Interviewer: The target is a DUF1436 domain-containing protein from Burkholderiaceae: MEKIDAVANAYFNKDFFYICTMSQGILDYVDPDVAPHYLESGVNDAELGEALRSALRESKCVSAEDFQNLFKSGVIQNAERERVEWAMARYGYKTKRAMYKDMRCCWIKFQGGVVEIKPTFHKSMDCYTGLSNGGPGIIHVRDAVSDAELGAALREGFGRCAGAI

The starting design is a 63-residue minibinder: KKLIFSVSLQRHATGSRDDVVREARRILRDFGPSFVEADDFEVDIDVSPDDDYTDINLRLYRK

How does it sit?

Designer: Its first strand runs past target Q77 and E80 and pairs with target D28, backbone to backbone. Its helix lies against target F67 and F71, while its other strands reach target W107, K118 and K123. All structures and binding effects here are computed, not measured, and may be mistaken.

Interviewer: What does F5L/Q10D do?

Designer: Binder F5 rests on target Q77, while Q10 touches target M22 and makes the backbone pairing with D28. The candidate ranks worse, and its placement is uncertain. An aspartate may be repelled by target D28, though the smaller leucine could also matter.

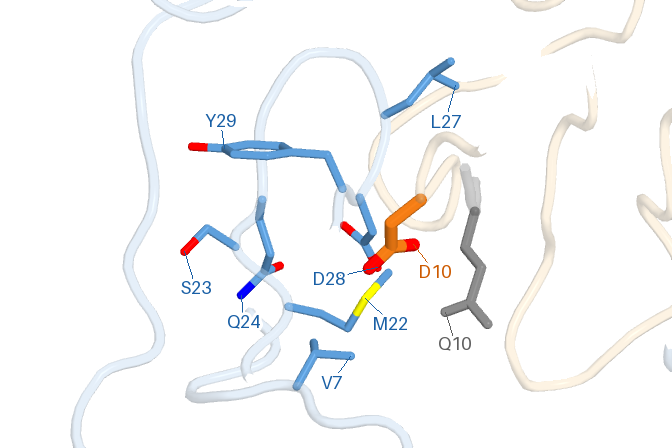
Q10D overlaid on the earlier pose near target M22 and D28, with the old side chain gray, the new one orange and target residues blue. Throughout, dashed lines are the polar contacts of just the one model drawn; the text follows the consensus of the predictions, so the two can differ.

Interviewer: And E23P/R26E, in the helix?

Designer: Binder E23 touches target I26 and hydrogen-bonds to Q68, which binder R26 only grazes. The ranking is essentially unchanged. Neither new residue keeps a stable contact, suggesting the old ones contribute little here.

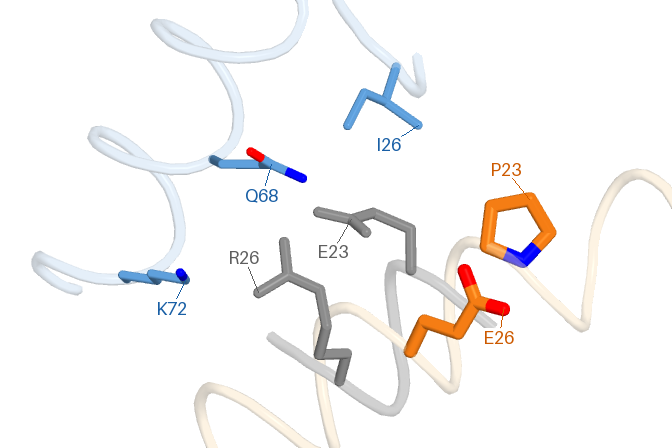
E23P/R26E beside target I26, Q68 and K72.

Interviewer: What about N57V?

Designer: Binder N57, on the third strand, just brushes target C127. Predicted affinity increases, and this becomes the template, the design that further substitutions build on. Valine packs against C127, and hydrogen bonds form from binder S6 to target D126 and from binder D55 to the target Y128 backbone. A nonpolar, strand-favoring side chain probably seats this edge better.

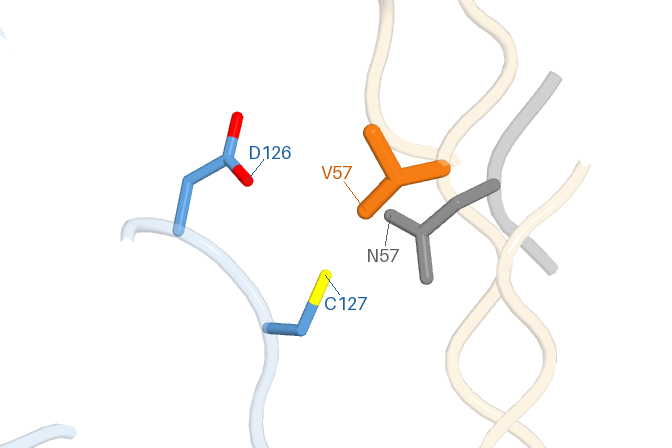
N57V beside target D126 and C127.

Interviewer: How does F5M/D46L fare?

Designer: Binder F5 lies on target Q77, and D46 forms a salt bridge with target K123. The pair ranks far worse, with no reliable placement. Leucine cannot pair with the lysine's charge, but losing the aromatic ring may also be responsible.

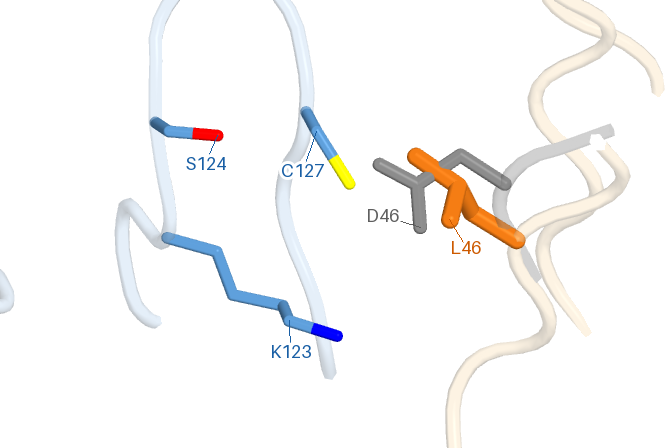
D46L near target K123, S124 and C127.

Interviewer: And R11S/Y53H?

Designer: Binder R11 leans on target L27, and Y53 on target W107 and K118. This is expected to enhance affinity, so both substitutions join the template. Serine hardly reaches L27 and histidine keeps only W107, but binder Q10 gains hydrogen bonds to target N9 and D28. Smaller side chains may let the first strand settle, though neither can take the credit alone.

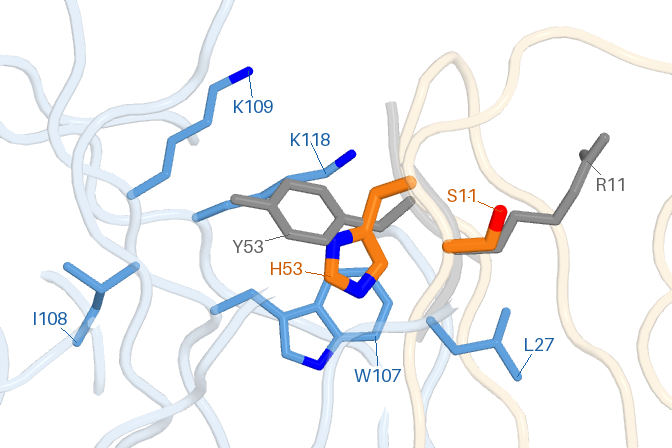
R11S/Y53H among target L27, W107, K109 and K118.

Interviewer: What happens with S8F/D52R?

Designer: Binder S8 hydrogen-bonds to target E80 through both backbone and side chain, and D52 pairs with target K109. Predicted affinity decreases sharply. Phenylalanine meets target W107, arginine finds no lasting partner, and the binder shifts, losing a hydrogen bond between its Q10 and target D28. Both added bulk and charge reversal are plausible causes.

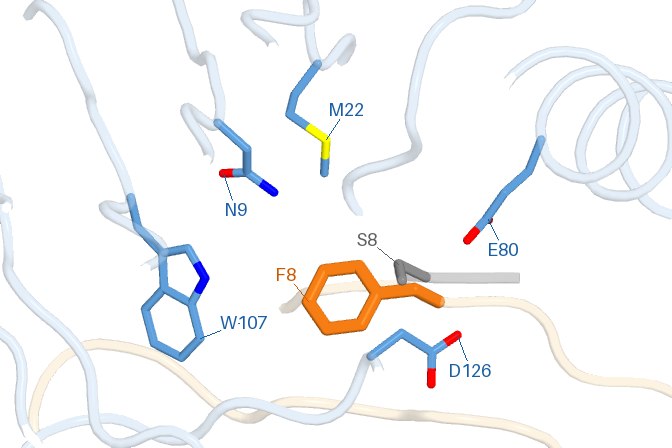
S8F near target E80 and W107.

Interviewer: What of L3F/S6D?

Designer: Binder L3 skims target K96, and S6 hydrogen-bonds to target D126. The candidate is far inferior by the score. Phenylalanine holds no contact. Aspartate forms a salt bridge with K96 but sits close to target E80 and D126, whose repulsion may outweigh it. Binder Q10 also loses contacts with target D28.

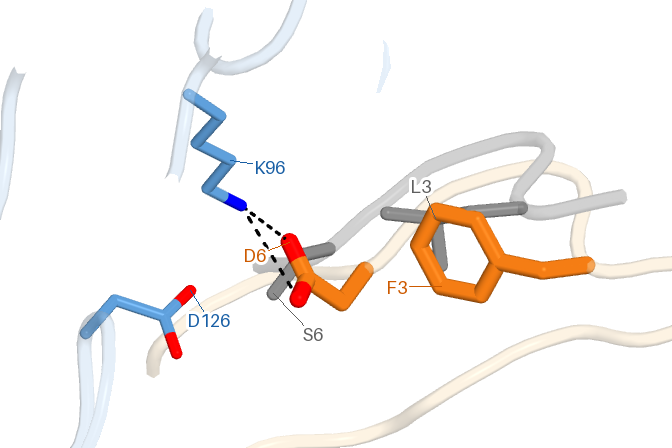
L3F/S6D beside target K96 and D126.

Interviewer: And S11V/H12F?

Designer: Binder S11 has only a glancing contact with target L27, while H12 touches target M1 and I4 and hydrogen-bonds to D28. A large drop in affinity is predicted, and the binder has no dependable position. Phenylalanine cannot make histidine's hydrogen bond, a possible reason, though valine's share is unknown.

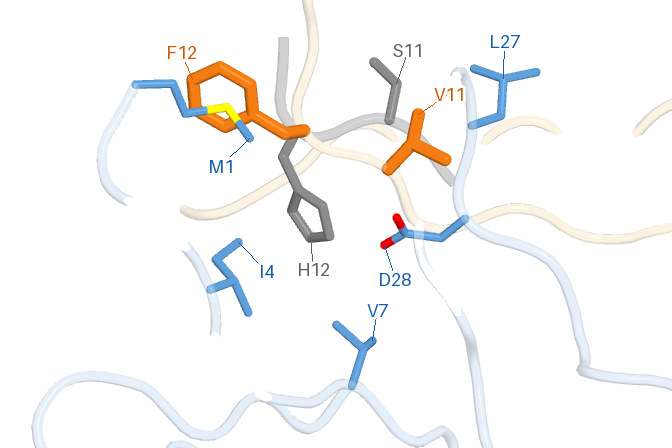
S11V/H12F overlaid on the earlier pose near target I4, L27 and D28.

Interviewer: Where does D30G/D46E lead?

Designer: Binder D30 lightly touches target Q68 and K72, while D46 pairs with target K123 and rests on C127. The candidate ranks better and becomes the template. Both positions keep their contacts, but elsewhere binder F5 gains target F71 and E23 gains target I26, as V7 and L9 each lose a contact. Glutamate's longer reach might ease the fit, but the contacts offer no clear explanation.

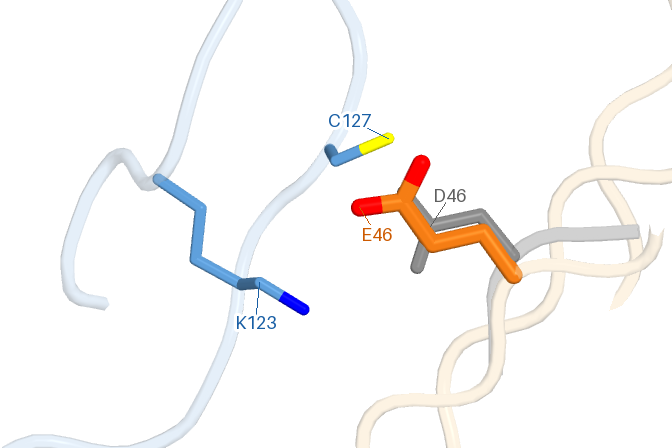
D46E beside target K123 and C127.

Interviewer: How about Q10N/F31R?

Designer: Binder Q10 hydrogen-bonds to target N9 and D28 and lies against M22. F31 covers target F71 and K72. The change is expected to reduce affinity greatly, and no trustworthy pose emerges. Asparagine may be too short to span glutamine's partners, and arginine would bring positive charge to an aromatic patch beside a lysine.

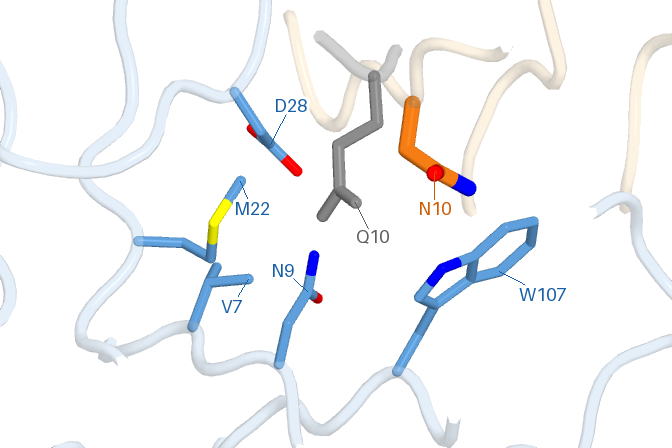
Q10N near target N9, M22 and D28.

Interviewer: And D55Q by itself?

Designer: Binder D55 sits against target W107 and hydrogen-bonds to the Y128 backbone. Predicted affinity decreases. Glutamine adds a hydrogen bond to the target D126 backbone but leaves W107, and binder S8 loses a hydrogen bond to target E80. The longer side chain may nudge the sheet out of its preferred fit.

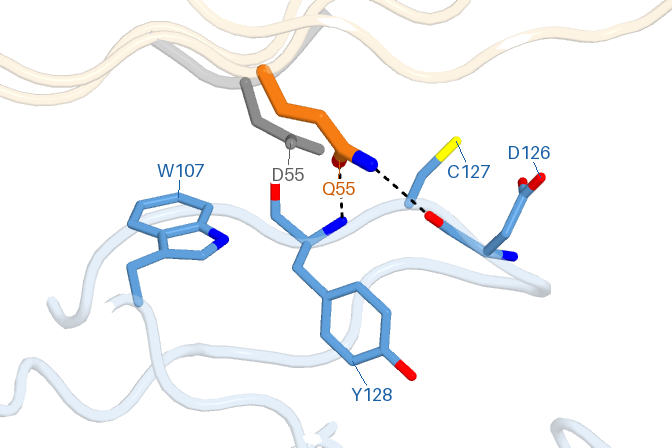
D55Q near target W107, D126 and Y128.

Interviewer: What does L3E/I27L/S48A bring?

Designer: Binder L3 has no stable contact. I27 touches target I26, L27, F67 and F71, with a backbone hydrogen bond to Q68. S48 hydrogen-bonds to target K123 and rests on T129. This candidate is superior by the score, and all three enter the template. Glutamate forms a salt bridge with target K96, leucine keeps F67 and F71, and alanine keeps T129. Binder S6 also hydrogen-bonds to target D126, and E46 to target S124. The new charge pair may help, as may two good helix formers' simpler shapes, but their effects cannot be separated.

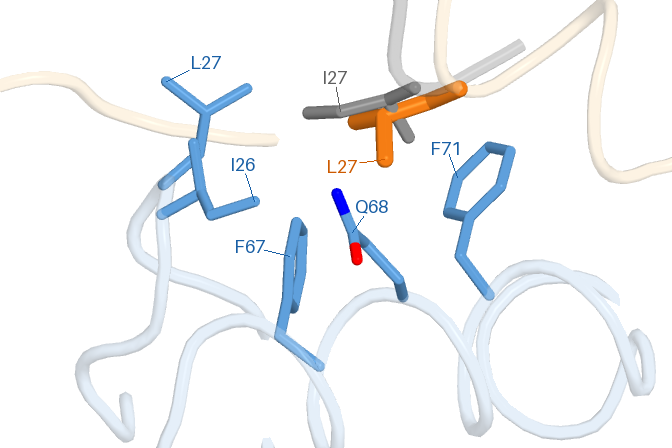
I27L among target I26, L27, F67 and F71.

Interviewer: And S16T/E23I?

Designer: Binder S16 is in a loop with no regular target contact, and E23 touches target I26. Predicted affinity stays about level, so the template stands. Threonine remains free, and isoleucine meets target L27 instead. Having accepted proline too, position 23 appears tolerant.

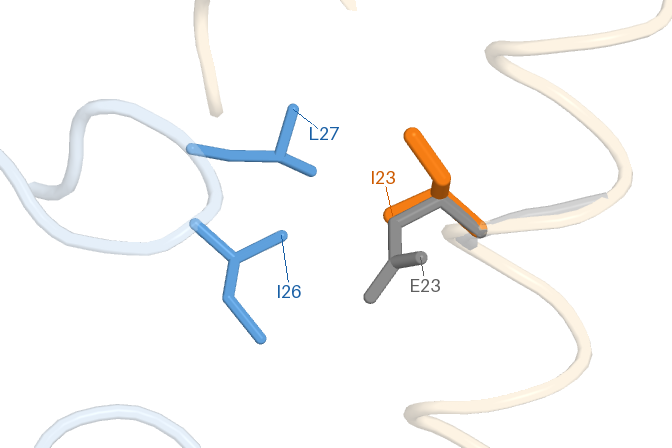
E23I beside target I26 and L27.

Interviewer: What about F31Q/D55Q?

Designer: Binder F31 spans target F71, K72 and G74, while D55 holds target W107 and the Y128 backbone. The pair ranks much worse. Q31 retains only F71. Q55 keeps its contacts and adds the target D126 backbone, but binder S6 and E46 lose hydrogen bonds. D55Q was already unfavorable alone, and losing the broad aromatic ring probably adds to the cost.

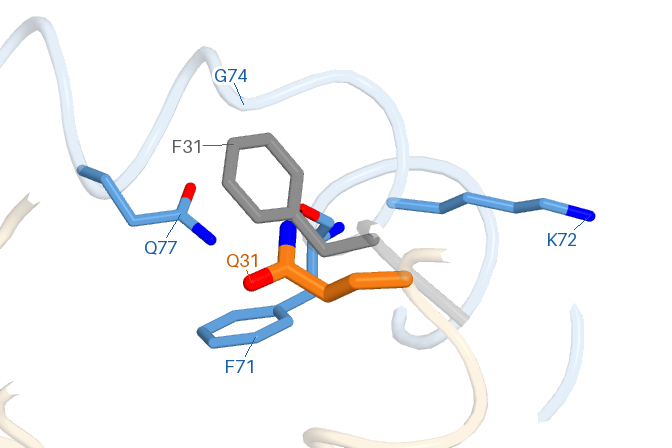
F31Q near target F71, K72 and G74.

Interviewer: How does L9I/L27M compare?

Designer: Binder L9 nestles against target L27 and Y29, and the binder's own L27 against target F67 and F71. Predicted affinity decreases steeply, and the placement becomes unclear. Both replacements remain hydrophobic, so shape may matter here, whether through isoleucine's earlier branch or methionine's length and flexibility.

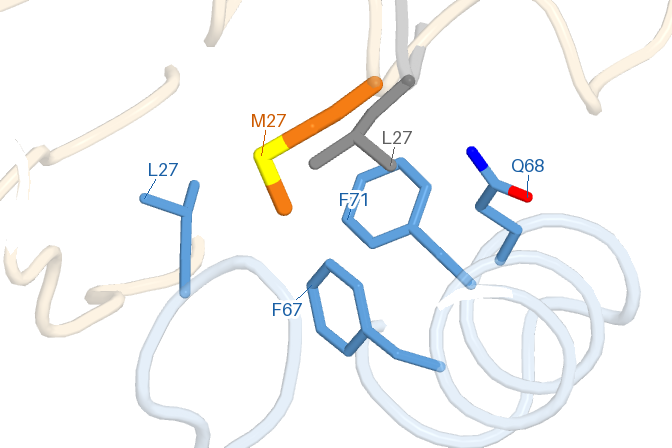
Binder L27M overlaid on the earlier pose near target L27, F67 and F71.

Interviewer: And F41Y/D55Q?

Designer: Binder F41 makes no sustained target contact, and D55 again lies at target W107 and Y128. The candidate is markedly inferior by the score. Tyrosine stays off the target, glutamine trades W107 for the target D126 backbone, and binder L27 loses target F67 and F71. Glutamine is again suspect, while tyrosine's hydroxyl might disturb the binder's own packing.

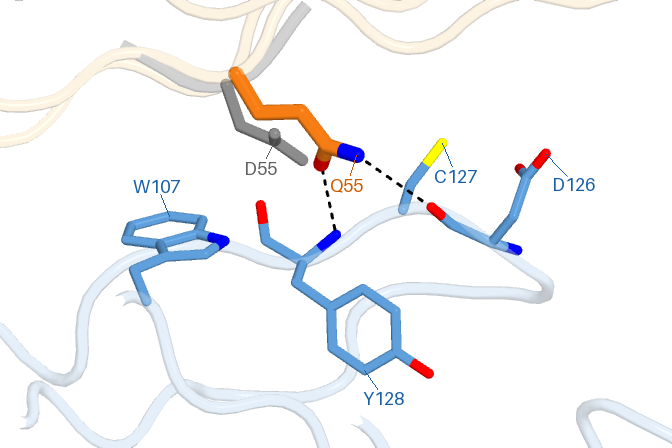
D55Q beside target W107, D126 and Y128.

Interviewer: What happens with S8D/I56V?

Designer: The backbone of binder S8 hydrogen-bonds to target E80, and I56 contacts target L27. This is expected to reduce affinity substantially, and the model cannot place the binder with confidence. Aspartate would bring like charge near E80, and valine offers L27 less surface. Either could be the cause.

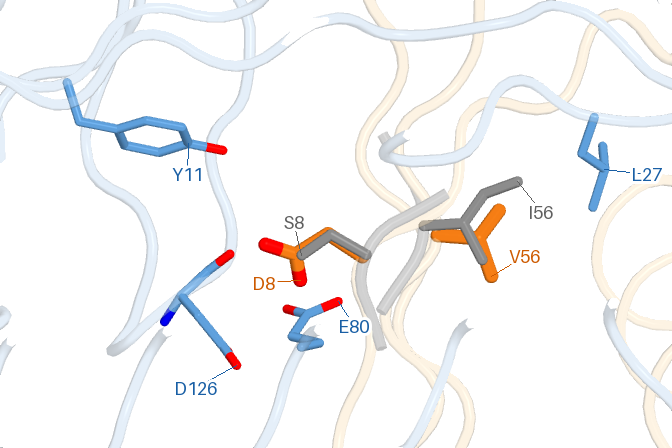
S8D/I56V overlaid on the earlier pose near target L27, E80 and D126.

Interviewer: Which design comes out best overall?

Designer: The template carrying L3E/R11S/I27L/D30G/D46E/S48A/Y53H/N57V. It ranks far better than the start, and its predicted interface is confident.

Its sequence is: KKEIFSVSLQSHATGSRDDVVREARRLLRGFGPSFVEADDFEVDIEVAPDDDHTDIVLRLYRK

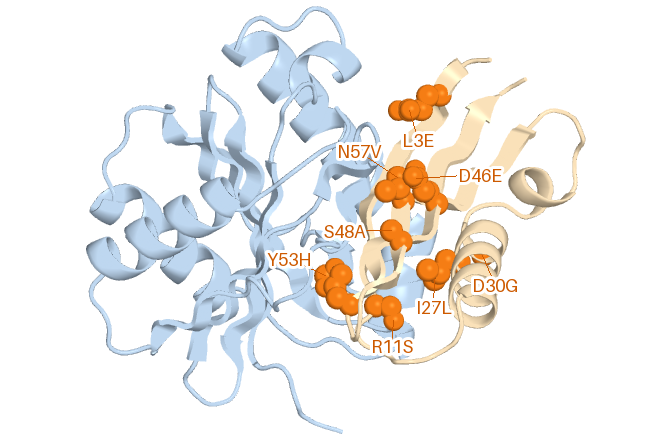
The final complex, with the target pale blue, the binder pale orange and side chains that differ from the start as orange spheres.

Interviewer: So what does this target want from a binder?

Designer: The predictions favor a well-fitted hydrophobic patch: binder L9 and I56 on target L27, and binder V7, L27, F31 and L58 around target F71. Along the first strand they favor small, neutral serines at 6 and 8, facing target D126 and E80, then glutamine at 10 and histidine at 12 to hydrogen-bond with target D28. On the third strand they favor valine at 57 against target C127, and the short aspartate at 55 beside target W107. Acidic residues at binder positions 3, 46, 50 and 52 meet target K96, K123, K118 and K109.

They disfavor glutamine at 55, acids at 6, 8 or 10, bulk at 8, a polar residue at 31, and giving up the negative charge at 46 or 52. Apart from D55Q, those warnings come from paired substitutions, so the blame on any one position remains an inference.